The target, a cyclic nucleotide-binding domain-containing protein from Enterobacterales (possibly one domain of it): MLYELLKYCPLEIMQCWRFDDISRGALICRQGEICQQFSLIVAGEVDVFYEAEDGRRYRQARYGKGDMLGELEIFESRHYICSVVAVGNVQLLSLPQAHFCRWLTLDNHFNQRMLRFFSQQYYQLSKKASSEQFVLAASARMPGIMAALSTI

The starting design, a helical minibinder of 90 residues: DIVLEALRVLATNFREEARKYPGDYDPEETEEIYEEMKQIAAALEEEGTQENYERGKRIGDRIMERYSDREEAVEIGDYFKSIVEKLQNN

Predicted complex (target, then binder):
């Protein structure tokens, strides 16, 4: 799946990729920092954490080979929603924002895949939000529901 | 050169795939393929000759044909070949 994503990447863009070897436990993305690059996990696994205002950390997901980092934040240089930490040794391919945007322009396969990816994510998020509003109406006294709705 | 580094990464990934599923791969053959992929990457770094581009395309085809029942191997072979083709046509 990873290699099918990259197969149609033009040489012009491929020459702009960087390989990064990340040690176990290293911080890859820091919540609150501005996203300046798009990354693909080539090998290894990462944990995604949300740090709440009270300092508690909540593991949101574990990502592996073929998963993207920064794909949500990169379009408008948004702040990372979550922190990302290497579980073991991780290998990333990273691409600066300008080249990511150019890739979308040059590679219709990548463009359509990203569009389908975001469509699916938005559909699932909308379903979750609607379901949680129903639960909220039924359970009106539950603290922290807004925090749950804001998690990835 | 980052593109040639991608070829080396694919060689390592093929070897790691074979080690992860040893019952599905011939160990002598996978080591031979791994070494050839590395030699092709080194050769293309030094000089992009027609012969070396053809070597790169052949090893990609060999992987895909020999391990056609392994999705990961087929993807590695296909991507390796596609990179070589991009280098040849530039």

The site on the target comprised Y3, L6, K7, L11, M14 and Q15 in helices, R18, F19, D21, V42, Q91 and L93 in strands, and C9, W17 and K65 in loops. All structures and binding effects described here are a structure prediction model's presumably sensible guesses, and none was measured.

Each step changed binder residues in the incumbent, meaning the best design so far. The first incumbent was the starting design, which could not be placed reliably on the target, so its residues had no known contacts.

## Step 1: A6V and K86H

Binder A6, in helix 1, became a branched valine, and K86, in helix 4, a shorter, mostly neutral histidine. Predicted binding was reduced, and both changes were dropped. The variant also lacked a dependable pose, so no contacts explained the loss.

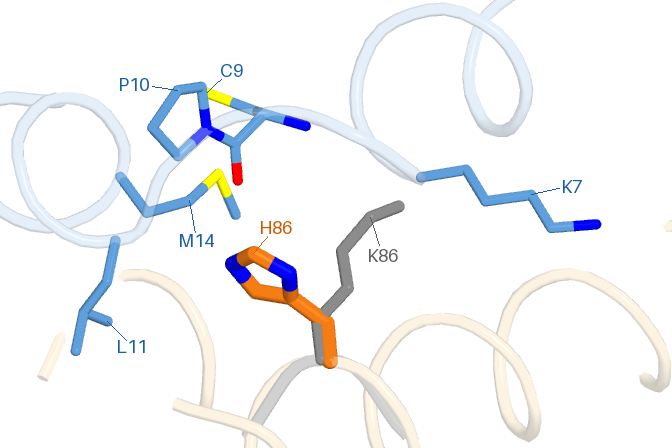
K86H near target K7, L11 and M14, with the old binder laid onto the new pose; close-ups show the old side chain in gray, the new one in orange and target residues in blue. Each close-up shows one of several predicted models, with close polar atoms joined by dashes; the text counts only contacts that most of the models share.

## Step 2: A6M and N13Y

Two helix 1 residues grew, A6 to methionine and N13 to tyrosine. Predicted binding was essentially unchanged, and the starting design stayed. The variant did take a defined position: M6 lay against target F19 and L93, while Y13 touched target V42 and hydrogen-bonded to Q91. The larger side chains apparently could reach the target's strands, though this brought no net gain.

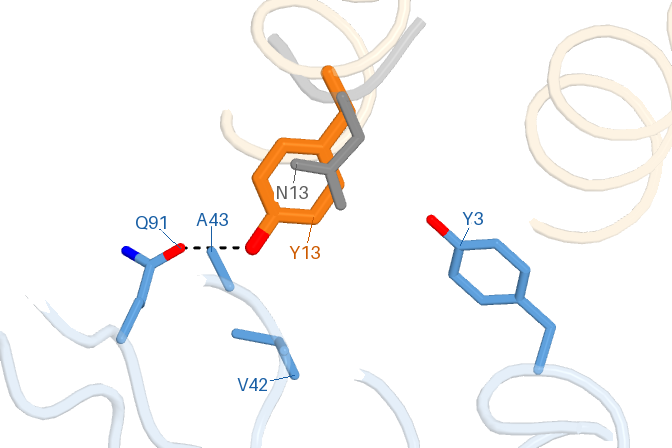
N13Y with target Y3, V42, A43 and Q91.

## Step 3: E5L and I76W

Leucine replaced the acidic E5 in helix 1, and a bulky tryptophan replaced I76 in helix 4. The result was a poorer predicted binder and was discarded. Its placement remained uncertain, which suggested that extra hydrophobic surface was not sufficient in itself.

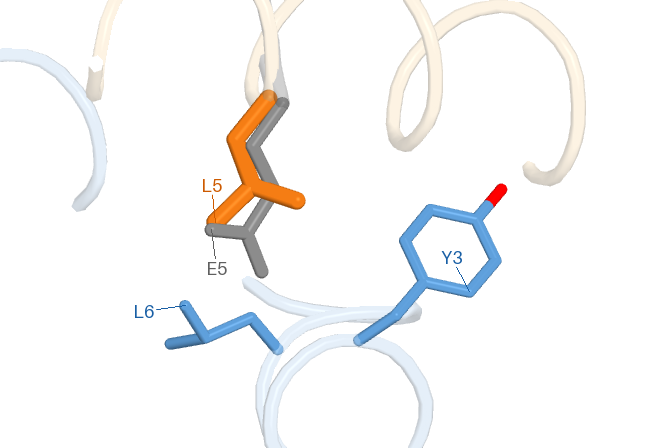
E5L near target Y3 and L6, with the old binder laid onto the new pose.

## Step 4: E72F and I83L

In helix 4, E72 traded its charge for an aromatic ring, and I83 became its differently branched isomer, leucine. The pair reduced predicted binding and was not kept. No trustworthy interface emerged to show why.

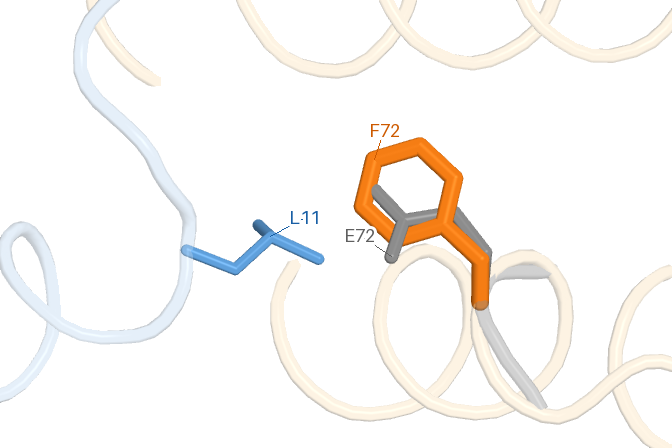
E72F and target L11, with the old binder laid onto the new pose.

## Step 5: E5D and E72M

Binder E5 was shortened to aspartate, keeping its charge, while E72 became a flexible, nonpolar methionine. This variant was a poorer predicted binder than the starting design, which remained the incumbent. Its contacts could not be assigned.

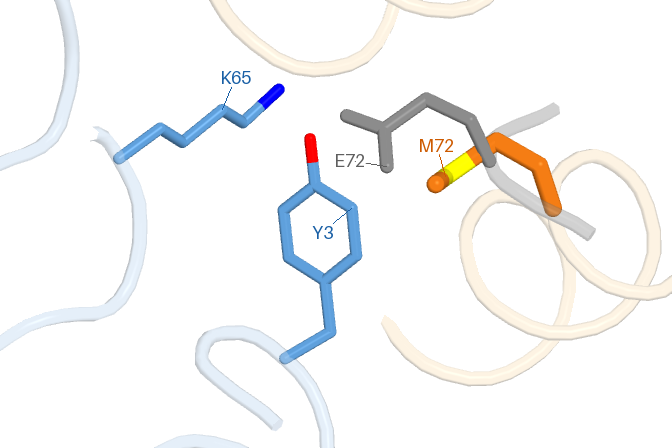
E72M with target Y3 and K65.

## Step 6: E72K and I76V

The charge at binder position 72 was reversed, and I76, a turn further along helix 4, was trimmed to valine. Predicted binding was reduced, with no settled pose, and neither change survived. Every replacement of E72 had accompanied a loss, hinting that glutamate suited this position, although each had come with a second change.

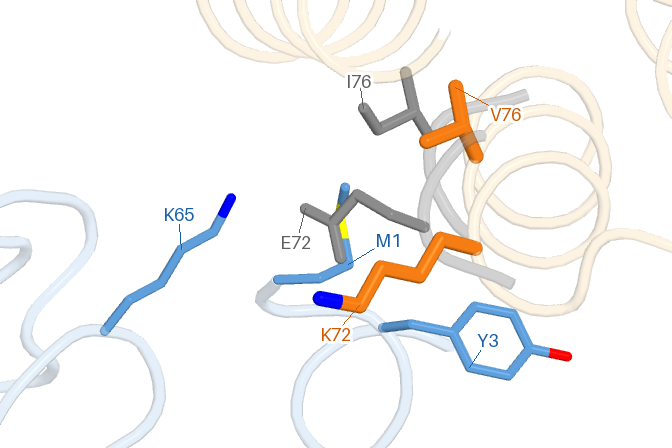
E72K and I76V with target M1, Y3 and K65.

## Step 7: Y79L and L87A

Two helix 4 side chains shrank, Y79 to leucine and L87 to alanine. The variant was neither a better nor a poorer predicted binder, so the incumbent stood. It had a defined pose, however, with L79 nestled against target Y3, L6 and K7, and A87 making no consistent contact. Leucine plausibly suited this patch, formed by an aromatic ring, another leucine and the hydrocarbon stem of a lysine.

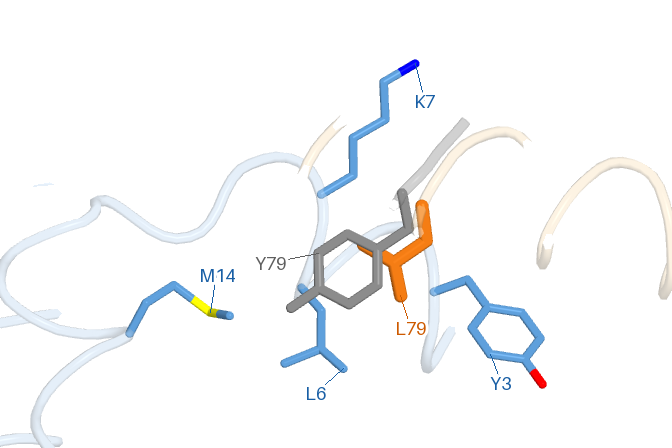
Y79L with target Y3, L6, K7 and M14.

## Step 8: V3M and V9D

In helix 1, V3 became a longer methionine and V9 a charged aspartate. Together they gave a poorer predicted binder, and both valines were retained. The variant could not be positioned with confidence, leaving the cause open.

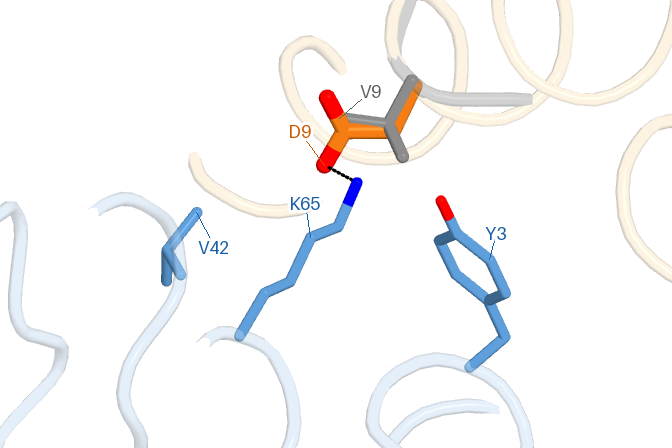
V9D near target Y3, V42 and K65, with the old binder laid onto the new pose.

## Step 9: L10R and E75I

Arginine put a charge in place of L10 in helix 1, and isoleucine removed one at E75 in helix 4. Predicted binding was reduced, and the pair was set aside. Burying a charge where a leucine sat is generally costly, but without a reliable pose this was only a possible explanation.

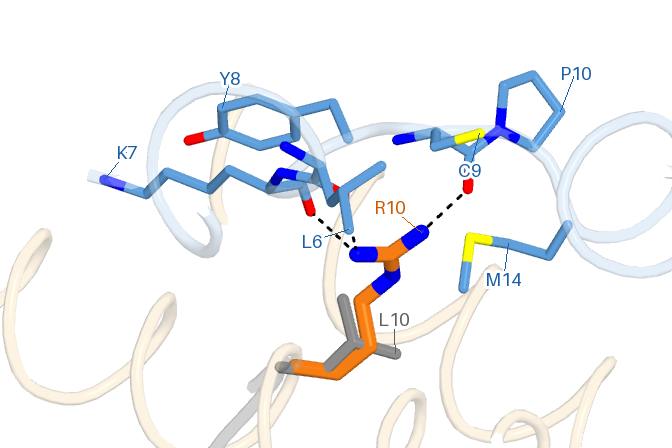
L10R near target L6, K7 and M14, with the old binder laid onto the new pose.

## Step 10: K86R and L87I

Near the end of helix 4, K86 became arginine and L87 isoleucine, preserving the character of each. The starting design remained the better predicted binder and was kept. No dependable contacts were available to account for the difference.

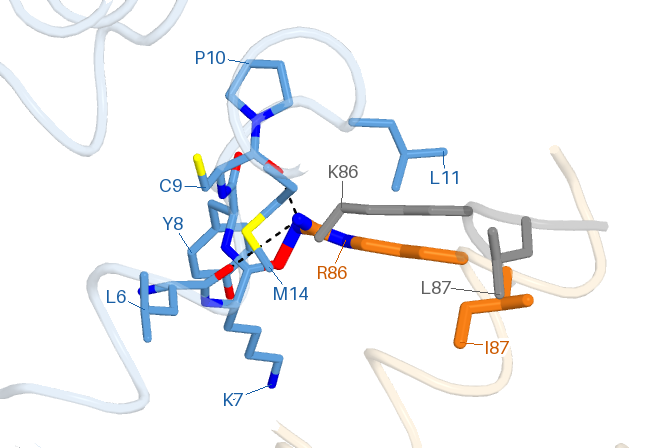
K86R and L87I with target K7, C9, L11 and M14.

## Step 11: E75A and Y79L

On neighbouring turns of helix 4, E75 was cut back to alanine and Y79 became leucine. Predicted binding was improved, and this variant became the incumbent. In its well-defined pose, A75 rested on target Y3, and L79 on Y3, L6 and K7.

Smaller nonpolar side chains probably let helix 4 sit close to the target's Y3 ring. L79 had made the same contacts in step 7 without a gain, so the difference could have come from adding A75, keeping L87, or both.

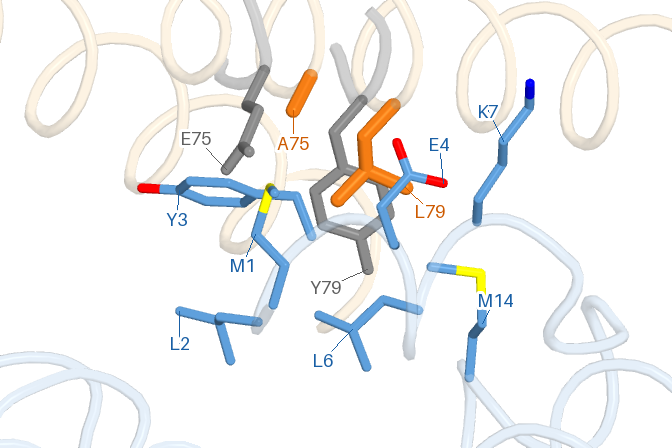
Y79L and E75A with target Y3, E4, L6 and K7.

## Step 12: V3E and L79V

Binder V3, which touched target L11, M14 and Q15, became glutamate. L79, which lay against target Y3, L6 and K7, became valine. This made a poorer predicted binder, and the step 11 design stayed. The defined pose was lost. A carboxylate may have been unwelcome beside the nonpolar L11 and M14 of the target, or valine may have been too short to fill the leucine's space.

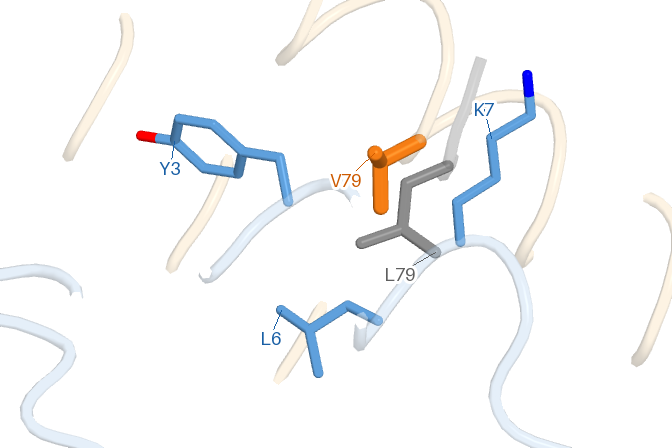
L79V with target Y3, L6 and K7.

## Step 13: I76L and L87D

Leucine replaced binder I76, which leaned on target Y3, and aspartate replaced L87, which only grazed target L11. Predicted binding was greatly reduced, and both changes were rejected. The variant had no reliable placement. The fit against target Y3 may have depended on isoleucine's shape, consistent with the losses involving tryptophan and valine there. Alternatively, aspartate, a weak helix former, may have been costly near a target leucine.

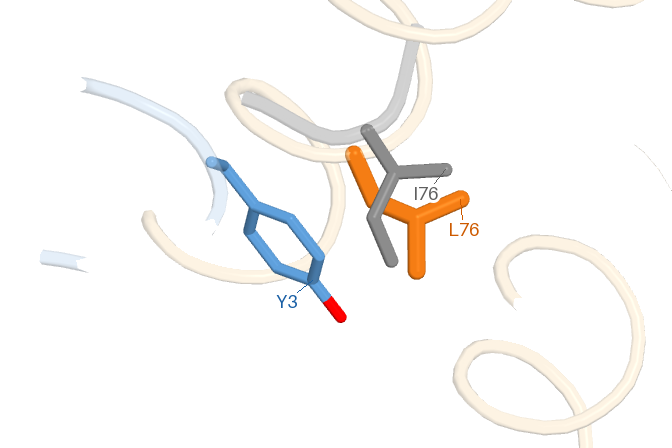
I76L with target Y3.

## Step 14: A75I and I83V

Binder A75, in contact with target Y3, was enlarged to isoleucine, and I83, in contact with target M14, was shortened to valine. The variant was a far poorer predicted binder and was not kept. Its pose became uncertain. Isoleucine at position 75, also part of the loss in step 9, perhaps crowded the target's ring, while valine may have left a gap at M14.

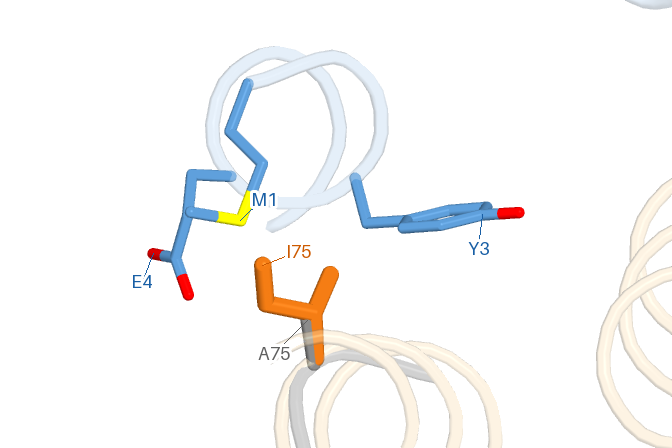
A75I near target M1, Y3 and E4, with the variant laid onto the earlier design's pose.

## Step 15: I2V and N13D

In helix 1, I2, which touched target Q15, W17, R18 and F19, became valine. N13, which lay against target Y3 and hydrogen-bonded to it, became aspartate. Predicted binding was greatly improved, and both changes were carried forward.

D13 kept the asparagine's interactions and added a salt bridge to target K65. V2 still met target Q15, W17 and F19 but no longer R18, and binder E72 lost its hydrogen bond to target Y3. The salt bridge seemed the likeliest source of the gain, since aspartate adds a charge with almost no change in shape, but neither change was tested alone.

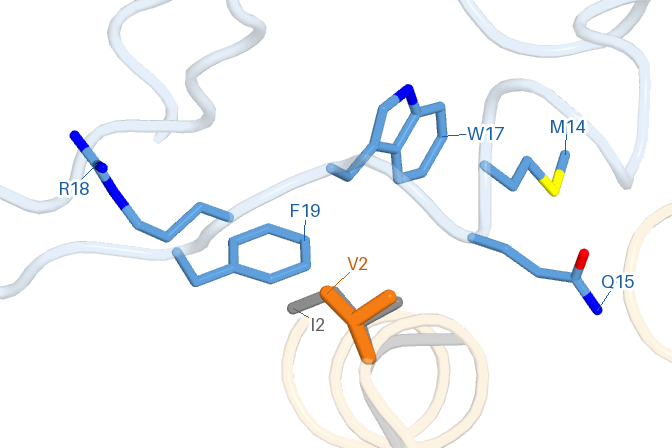
I2V with target Q15, W17, R18 and F19.

## Step 16: E5R and A6I

Binder E5, which rested on target F19, became arginine, and A6, which touched target W17 and F19, became isoleucine. The result was a better predicted binder and took over as incumbent.

R5 stayed on target F19 and formed a salt bridge with D21, while I6 contacted target F19 and L93. Elsewhere, binder V9 reached target V42, E72 regained its hydrogen bond to target Y3, and S82 lost one to the backbone of target K7. Arginine presumably complemented D21 as glutamate could not, and isoleucine may have fitted the hydrophobic strand surface well. Added bulk at position 6 was no guarantee, since valine and methionine had brought no gain in other pairings.

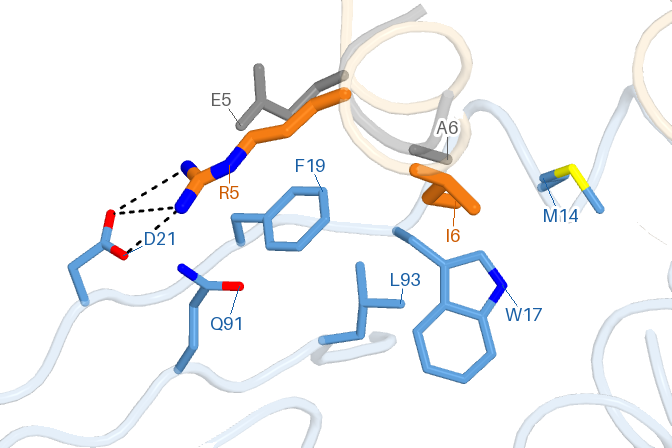
A6I and E5R with target W17, F19, D21 and L93.

## Step 17: I59L and S82A

I59, in helix 3 and without lasting target contact, became leucine. S82, in helix 4 and just brushing target K7, became alanine. Predicted binding was about the same, so the step 16 design was retained. L59 stayed off the interface and A82 still only brushed K7, which probably explained the tolerance. A new hydrogen bond from binder K86 to the backbone of target C9 brought no evident benefit.

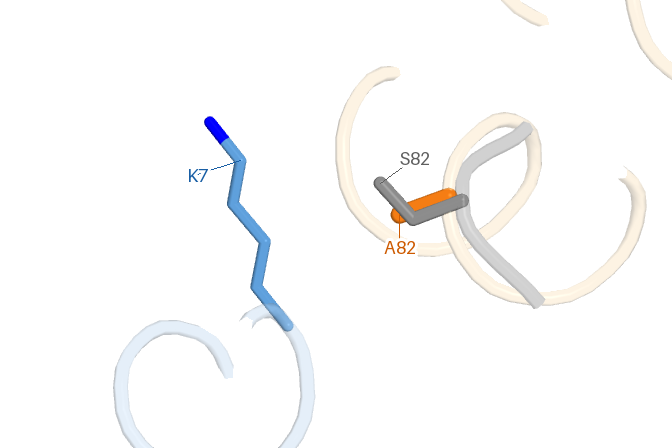
S82A with target K7.

## Step 18: E46K and A73L

E46 in helix 2 became lysine, and A73 in helix 4 became leucine; neither had engaged the target consistently. This left predicted binding effectively unchanged, and the incumbent stayed. The new side chains also made no stable contact. Binder E72 lost its hydrogen bond to target Y3, suggesting that this bond mattered little.

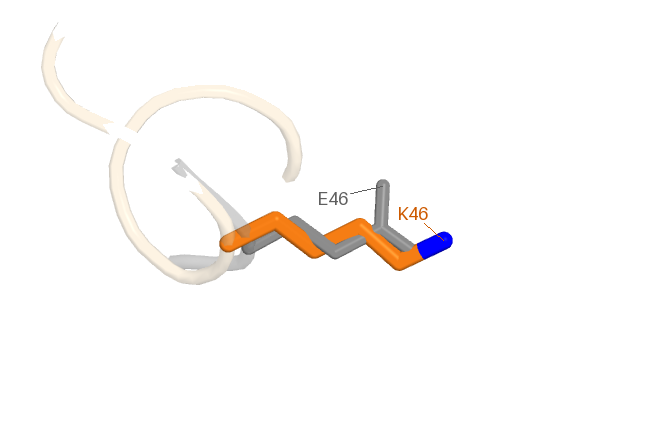
E46K, with no target residue close enough to be drawn.

## The final design

The best design came from step 16 and carried I2V, E5R, A6I, N13D, E75A and Y79L. It was a far better predicted binder than the start, with a confidently modelled interface.

Its sequence: DVVLRILRVLATDFREEARKYPGDYDPEETEEIYEEMKQIAAALEEEGTQENYERGKRIGDRIMERYSDREEAVAIGDLFKSIVEKLQNN

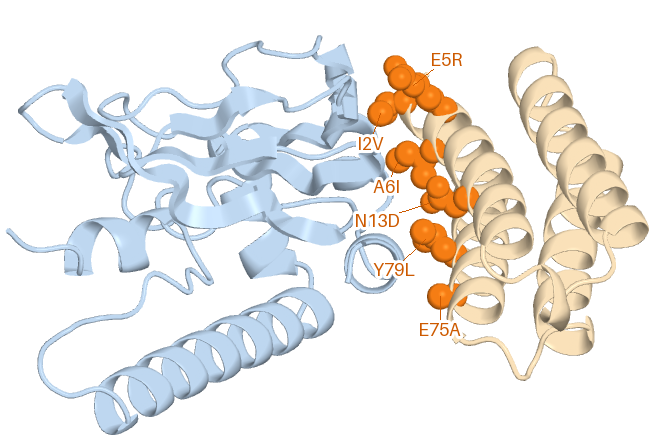
The final complex, with the target in pale blue, the binder in pale orange and side chains that differ from the start as orange spheres.

## What the target wanted

The predictions favored an interface carried by binder helices 1 and 4, with aliphatic side chains on the target's nonpolar surface and complementary charges beside them. Because changes came in pairs, preferences at single positions remained inferences.

On helix 1, the favored side chains were mostly branched and nonpolar: V2 on target Q15, W17 and F19, V3 on target L11, M14 and Q15, I6 on target F19 and L93, and V9 on target F19 and V42. Alongside these, the predictions favored a long basic residue at position 5, facing target D21, and a short acidic one at position 13, facing target K65.

Both helices converged on target Y3, which was surrounded by binder L10, D13, E72, A75, I76 and L79. Helix 4 did best with glutamate at 72, a small alanine at 75, isoleucine at 76 and leucine at 79. Binder D78 formed a salt bridge with target K7, and I83 covered target M14. Binder K86 hydrogen-bonded to the backbone of target K7 and lay on L11 and M14, while N90, in the binder's closing loop, also touched L11.

The predictions argued against acids at binder positions 3, 9 and 87, arginine at 10, isoleucine at 75 and valine at 79. Every replacement tried for E72, I76, I83 or K86, even a conservative one, accompanied reduced predicted binding. Changes away from the interface or at its fringe, at positions 46, 59, 73 and 82, were tolerated but offered no predicted gain.